Shaping a minibinder against KmtR

The target is KmtR, a helix-turn-helix transcriptional regulator from Actinomycetota.

Target sequence: MHEDTKKCTLNADSQYADFAAEVFSLLADATRVRIILALRAGEKSVGELAEAVGKSPTAVSQHLAKLRWGRIVEPRQDGNRVYYRLIDEHARELVTHAVFQAEHVVNGVPRHHRTGEGTYTTDTGAATGQQDD

The starting minibinder has 72 residues and presents two helices to it: LQMMIDFYRRQIAEAERVMAPARAGLANAAQDEDGAEVREDRQGLEDLLGIFRETKEHYQRLLARALRIQAQ

Co-folded model of the target and the binder:
């Protein structure tokens, strides 16, 4: 991977900190999060996105403009038809982690990460089926 | 600062490059205004122009701010 840059990129004095803060600002909207989640399955037109996120095409276009500001999405023009897709994996990963963090916050400590408590098999007992070997 | 100014200028230029073929597509689609398929294609191209016009304006504002800071 040639995208790995100098180690100073991740220091506290990184020259990219302002750009990174802008990326988070652009992701700080539930409709834009939903748009990114919808694009995980593949490219979509404005009309398809509007249907997927329950917003008007005009509202979706405005959100796409903001996502374009951060180079999070890109258009693909096929003749006179226009589709949008995620430009790379970074925005998808950021949104995925934010969703998992939100699930964590809402549900508390994940049960498989608690200390000192035992684990147990599921109702099916599938894990015990291999014991005969 | 100069890296940000260079980046903003590139985004403005890229937005113009994206909009040019969409404008051309709209000119061709407008030749026959009767078809429903032509109206749908026109809407998609108009949406793209709106998105990139707003993107261009966003970076023009950021560029202007950055140039003011640089002048200090």
């Amino acid at each position: 991977m040639h995208e790995d840059t100098k180690k100073c990129t991740l220091n506290a004095d990184s020259q990219y900190a302002d750009f990174a803060a802008e990326v988070f600002s652009l992701l700080a909207d539930a409709t834009r999060v939903r748009i990114i989640l919808a694009l995980r399955a593949g490219e979509k037109s404005v009309g398809e996105l509007a249907e997927a996120v329950g917003k008007s095409p005009t509202a979706v276009s405005q959100h796409l403009a903001k996502l374009r500001w951060g180079r999070i999405v890109e258009p693909r023009q096929d003749g006179n038809r226009v589709y949008y897709r995620l430009i790379d994996e970074h925005a998808r990963e950021l949104v995925t982690h934010a969703v998992f963090q939100a699930e964590h916050v809402v549900n508390g400590v994940p049960r498989h990460h608690r200390t000192g408590e035992g684990t147990y098999t599921t109702d099916t007992g599938a894990a015990t089926g291999q014991q005969d070997d | 600062l100069q890296m940000m100014i260079d980046f903003y200028r590139r985004q403005i230029a890229e937005a113009e490059r994206v909009m040019a073929p969409a404008r051309a597509g709209l000119a061709n689609a407008a030749q026959d205004e009767d078809g429903a398929e032509v109206r749908e294609d026109r809407q998609g191209l108009e949406d793209l122009l709106g998105i990139f016009r707003e993107t261009k304006e966003h970076y023009q504002r950021l560029l202007a701010r950055a140039l003011r800071i640089q002048a200090q």

The site on KmtR spans helices, strands and loops. It offers nonpolar surface at Phe19, Leu64, Ala65, Trp69, Pro75 and Val82, alongside polar Gln77 and Asn80 and charged Glu22, Arg68, Arg71 and Arg81.

All structures and binding outcomes here come from computed predictions of the interface, not from measurements. Each variant makes substitutions in the binder and is compared with the running best, initially the starting design.

Problem: What does Ile51Asp + Thr55Ile do? On binder helix 2, Ile51 nestles against target Ser61, Leu64, Ala65 and Tyr84, while Thr55 meets target Arg68 and Trp69.

Solution: The pair is predicted to diminish binding. No reliable pose emerges, though burying a charge in a largely nonpolar patch is a plausible cost.

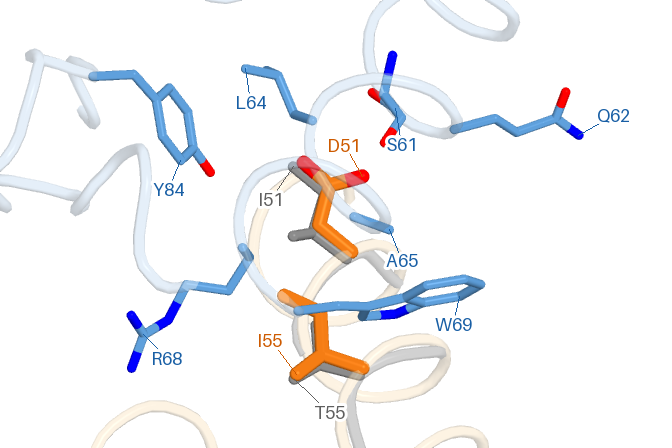
Ile51Asp + Thr55Ile overlaid on the earlier pose, with old side chains gray, new ones orange and target residues, including Leu64, Trp69 and Tyr84, blue. Throughout, dashed lines are the polar contacts of just the one model drawn; the text follows the consensus of the predictions, so the two can differ.

Problem: How does Gly25Leu + Thr55Met fare? Gly25, on binder helix 1, grazes target Asn80, and Thr55 rests on target Arg68 and Trp69.

Solution: The result is a large predicted loss. The bigger residues might crowd the interface, but the binder's placement is too uncertain to tell.

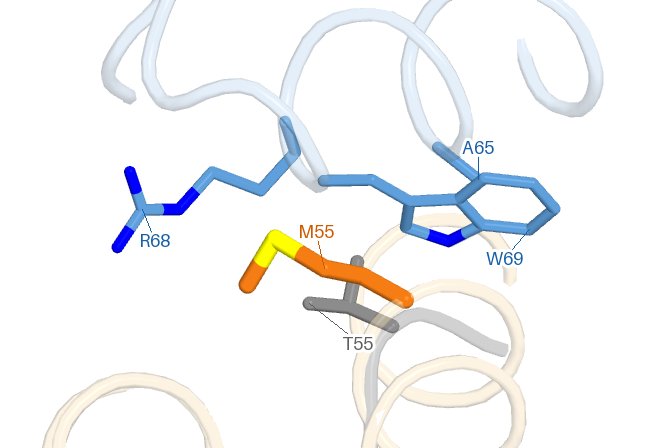
Thr55Met overlaid on the earlier pose, beside target Ala65, Arg68 and Trp69.

Problem: What about Gly25Pro + Glu54His? Gly25 lies at the edge of target Asn80, and Glu54, on binder helix 2, touches target Ala65.

Solution: This variant is predicted to diminish binding sharply. Its contacts are unresolved. Proline may disrupt helix 1, although its effect cannot be separated from the histidine's.

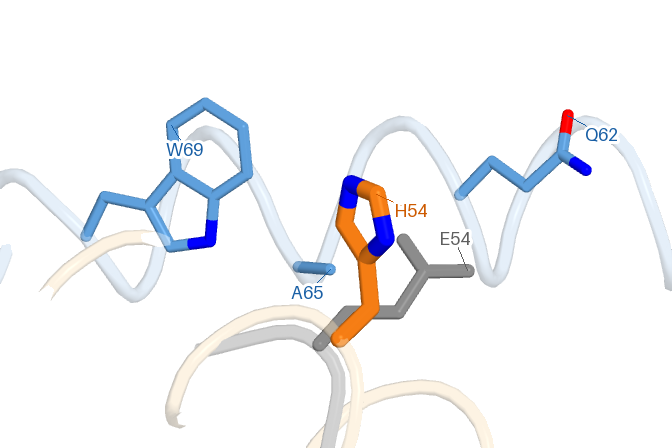
Glu54His overlaid on the earlier pose, beside target Gln62, Ala65 and Trp69.

Problem: Binder His58 leans on target Trp69 from helix 2. What follows from His58Phe?

Solution: A predicted loss follows, without a dependable structure. Phenylalanine keeps an aromatic ring but cannot hydrogen-bond as histidine does, suggesting that polarity matters here.

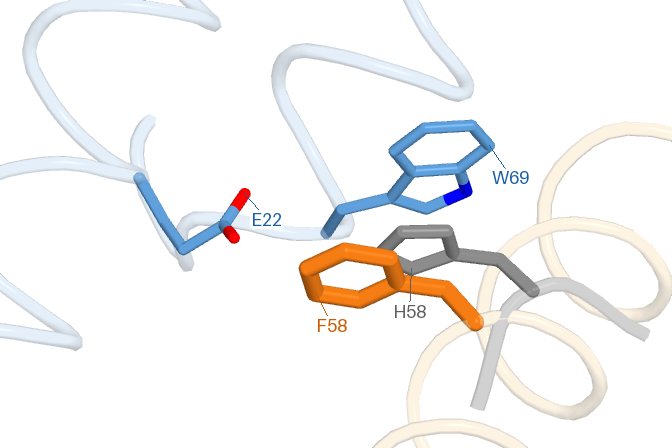
His58Phe with target Glu22 and Trp69.

Problem: On binder helix 2, Asp41 touches target Asn80 and forms a salt bridge with target Arg81. How does Asp41Tyr compare?

Solution: It is predicted to diminish binding. Where the tyrosine settles is unclear, but a neutral ring cannot keep the salt bridge, which is the likely cost.

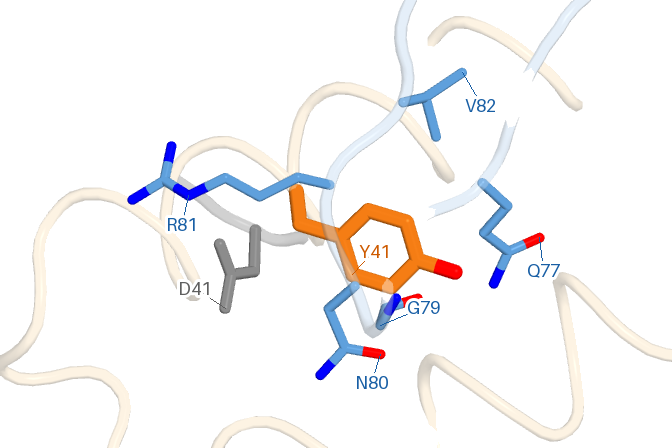
Asp41Tyr overlaid on the earlier pose, near target Asn80 and Arg81.

Problem: What happens with Gln11His + Tyr59Thr? Gln11, on binder helix 1, hydrogen-bonds to target Arg71. Tyr59, on helix 2, lies against target Trp69 and hydrogen-bonds to its backbone.

Solution: Together they give a predicted loss. The geometry is uncertain, though threonine is probably too short to replace the tyrosine's contacts.

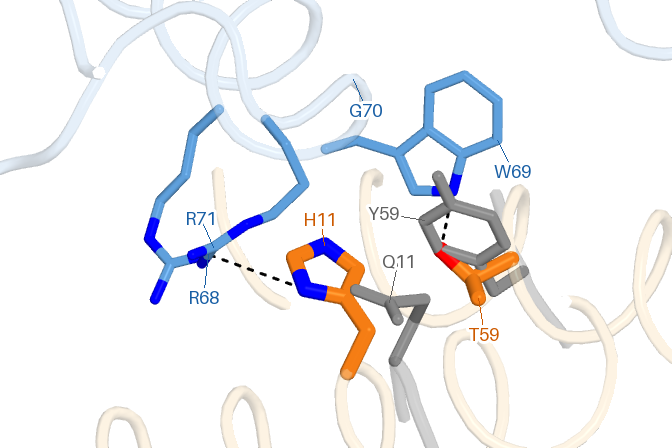
Gln11His + Tyr59Thr with target Arg68, Trp69 and Arg71.

Problem: What does Pro21Ser + Glu54Ser change? Pro21, on binder helix 1, only brushes target Gln77, and Glu54 sits against target Ala65.

Solution: The pair is predicted to boost binding and becomes the running best. Binder Ser21 hydrogen-bonds with target Gln77, including through backbone, and binder Ser54 hydrogen-bonds to target Trp69. Binder His58 also gains a hydrogen bond to target Glu22. Small hydroxyl side chains seem to suit these polar partners, but neither substitution can take the credit alone.

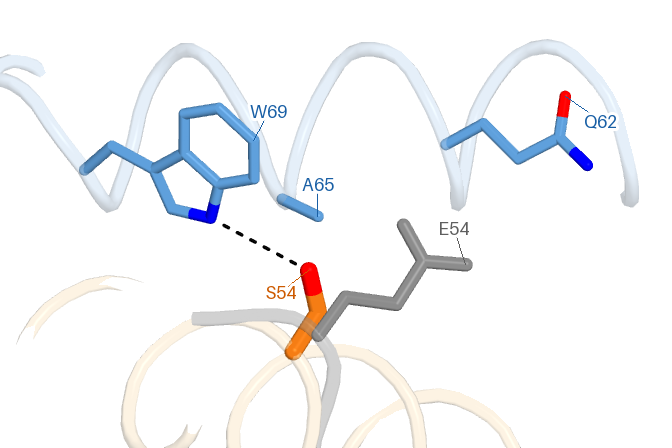
Glu54Ser with target Gln62, Ala65 and Trp69.

Problem: Binder Ser54 now hydrogen-bonds to target Trp69. What is the effect of Ser54Tyr?

Solution: The predicted loss is large. With no trustworthy pose, the reason is an inference: tyrosine carries its hydroxyl much farther out, on a ring that may not fit.

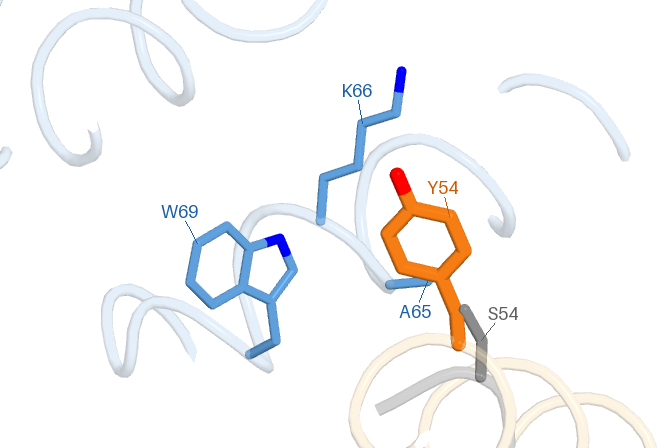
Ser54Tyr with target Ala65, Lys66 and Trp69.

Problem: How does Asp41Tyr + Gly44Thr perform on binder helix 2? Asp41 contacts target Asn80 and pairs with target Arg81, while Gly44 skims target Val82.

Solution: It is predicted to diminish binding greatly, and the binder cannot be placed reliably. The missing charge probably hurts again. Threonine may add crowding, but the running best has also changed since Asp41Tyr appeared alone.

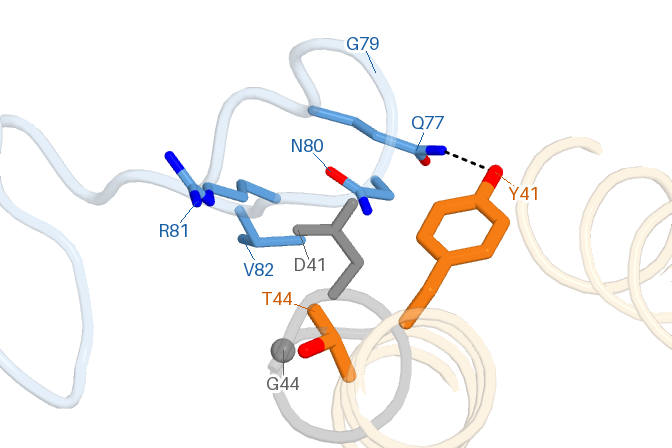
Asp41Tyr + Gly44Thr with target Asn80, Arg81 and Val82.

Problem: What comes of Gln11Lys + Ala29Gly on binder helix 1? Gln11 rests against target Arg71 and hydrogen-bonds to it. Ala29 has no lasting target contact.

Solution: A steep predicted loss results, with no clear contacts to explain it. Lysine could repel the arginine, and glycine could loosen the helix.

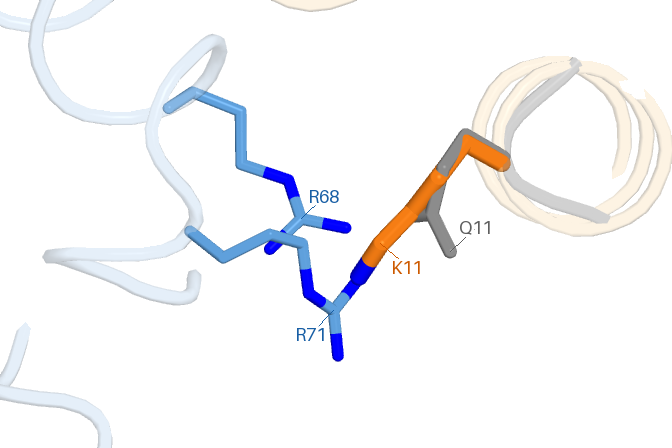
Gln11Lys overlaid on the earlier pose, beside target Arg68 and Arg71.

Problem: Where does Gln11Phe + Ile51Leu land? Gln11 hydrogen-bonds to target Arg71, and Ile51 now fits among target Leu64, Ala65, Arg68 and Tyr84.

Solution: These substitutions are predicted to diminish binding markedly. The pose is doubtful, but phenylalanine lacks glutamine's hydrogen-bonding amide, and leucine's different branching may fit less snugly.

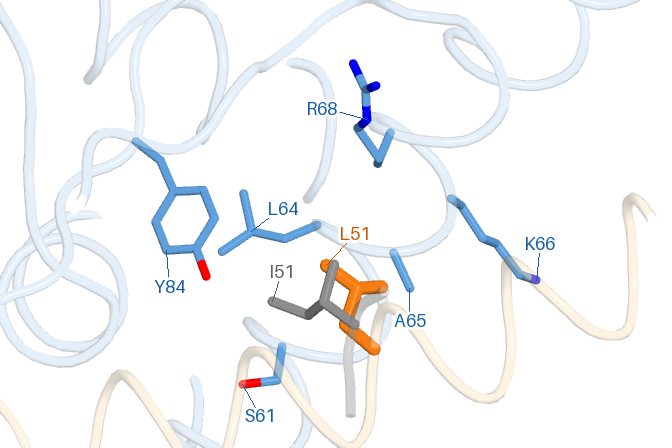
Ile51Leu overlaid on the earlier pose, among target Leu64, Ala65, Arg68 and Tyr84.

Problem: What does Glu14Tyr + Ser54Ala do? Glu14, on binder helix 1, forms salt bridges with target Arg68 and Arg71, and Ser54 hydrogen-bonds to target Trp69.

Solution: This is a predicted loss. The tyrosine lies against target Arg68 without the salt bridges, and the alanine scarcely reaches target Trp69. Binder His58 loses its bond to target Glu22, while binder Gln11 gains a hydrogen bond to target Arg68. The surrendered polar contacts probably outweigh the new ones.

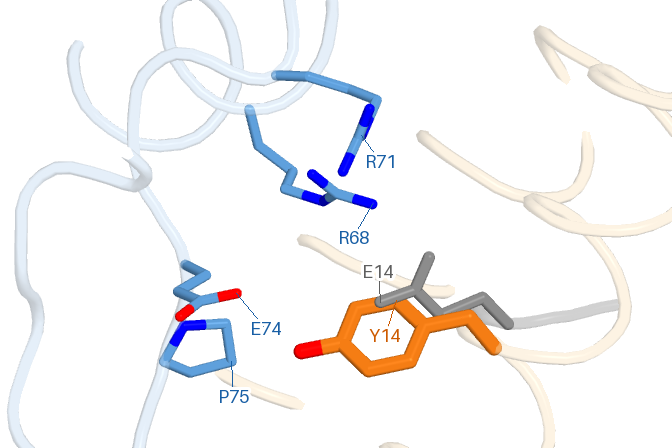
Glu14Tyr with target Arg68, Arg71, Glu74 and Pro75.

Problem: How about Gln11Tyr + Leu48Met? Gln11 hydrogen-bonds to target Arg71, and Leu48, on binder helix 2, covers target Pro75 and Val82.

Solution: The variant shows a large predicted loss and no settled pose. Every replacement of binder Gln11 so far accompanies a predicted loss, which hints that glutamine matters, but each comes with another substitution.

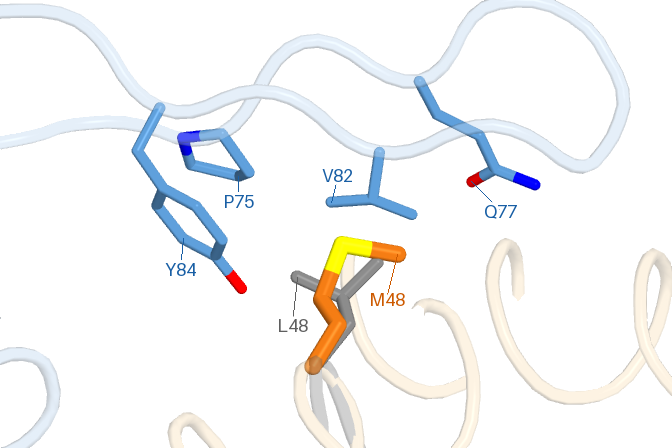
Leu48Met with target Pro75, Gln77, Val82 and Tyr84.

Problem: On binder helix 2, Phe52 presses against target Arg68 and Pro75. What happens with Phe52Glu?

Solution: It is predicted to boost binding strongly and joins the running best. The glutamate still lies along target Arg68 and now forms a salt bridge with it, although binder His58 loses its hydrogen bond to target Glu22. A complementary charge apparently serves this arginine better than an aromatic ring does.

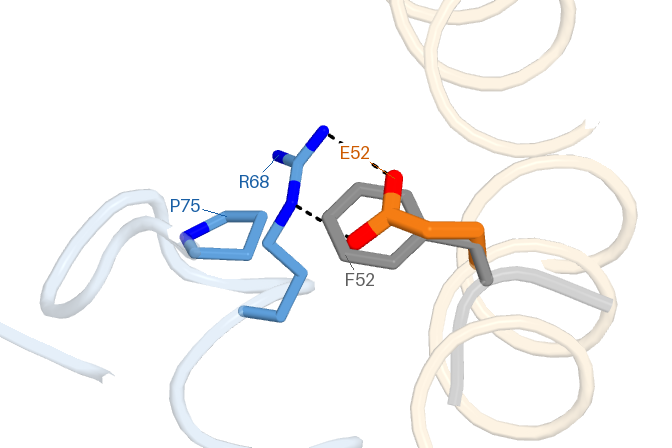
Phe52Glu with target Arg68 and Pro75.

Problem: How does Val18Ile + Asp32Gln fare? Val18, on binder helix 1, just reaches target Pro75, and Asp32, in a binder loop, makes no consistent target contact.

Solution: There is a predicted gain, and both substitutions carry forward. The isoleucine settles onto target Pro75, and the glutamine brushes target Asn80. Binder His58 regains its bond to target Glu22. Binder Glu52 and Thr55 stop packing against target Arg68, though the salt bridge stays. Isoleucine's extra carbon may fill a gap, but its contribution is not isolated.

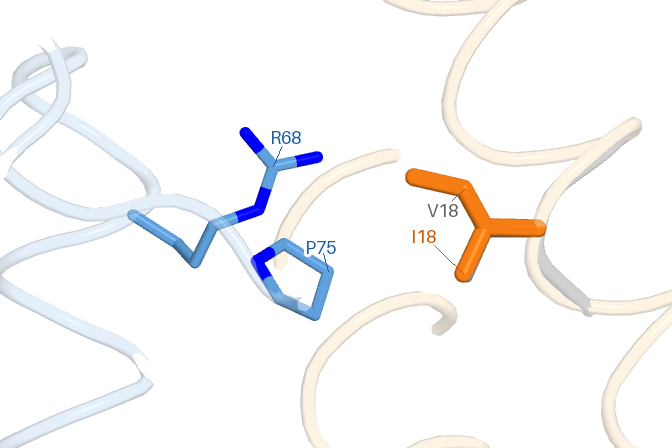
Val18Ile with target Arg68 and Pro75.

Problem: Leu1, at the binder's N-terminus, has no regular contact with the target. What does Leu1Phe do?

Solution: Predicted binding is essentially unchanged, so the running best keeps leucine. The phenylalanine finds no lasting partner either, which likely explains the tie, even though binder Thr55 touches target Arg68 again.

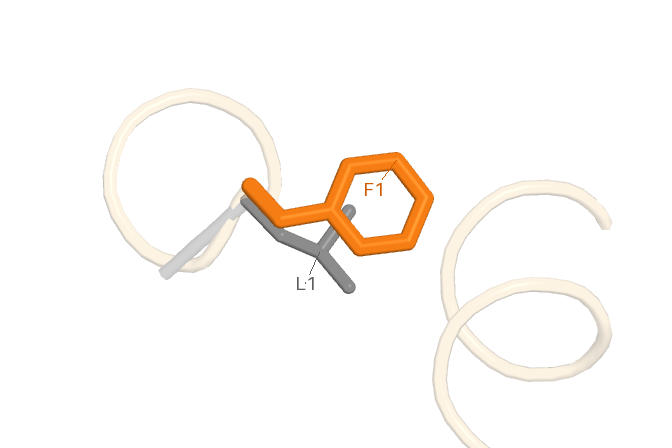
Leu1Phe, with no target residue close enough to draw.

The overall best design is Val18Ile + Pro21Ser + Asp32Gln + Phe52Glu + Glu54Ser, a large predicted gain over the start with a confidently modelled interface.

Final sequence: LQMMIDFYRRQIAEAERIMASARAGLANAAQQEDGAEVREDRQGLEDLLGIERSTKEHYQRLLARALRIQAQ

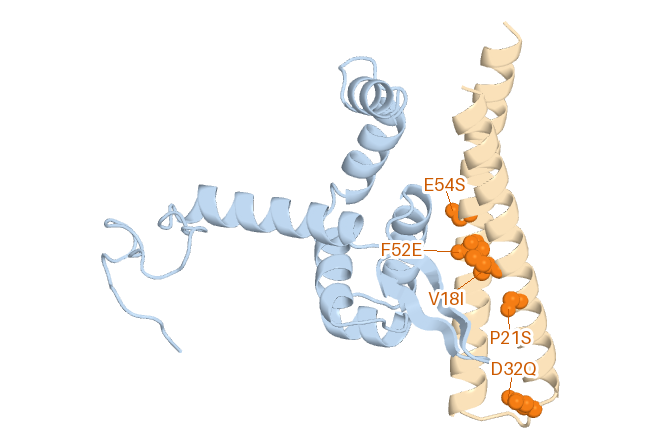
The final complex, with the target pale blue, the binder pale orange and side chains that differ from the start as orange spheres.

What does KmtR want from a binder? The predictions favor acidic side chains facing its arginines: binder Glu52 at target Arg68, the clearest single gain, binder Glu14 at target Arg71, and binder Glu37 and Asp41 at target Arg81.

They also favor fitted nonpolar side chains. Binder Ile18, Leu45 and Leu48 cover the strand surface around target Pro75 and Val82, and binder Ile51 sits by target Leu64, Ala65 and Tyr84. Binder Met3 and Phe7, never varied, meet target Tyr16 and Phe19.

Hydrogen bonds complete the modelled interface. Small binder Ser21 and Ser54 reach target Gln77 and Trp69, binder Gln11 meets target Arg71, and the polar rings of binder His58 and Tyr59 lie against target Trp69 while bonding to target Glu22 and the Trp69 backbone, respectively.

The predictions disfavor tyrosine at binder positions 41 and 54 and phenylalanine at 58. With less certainty, because those substitutions come in pairs, they also argue against a charge at binder position 51 and against replacing binder Gln11, Glu14, Gly25 or Thr55.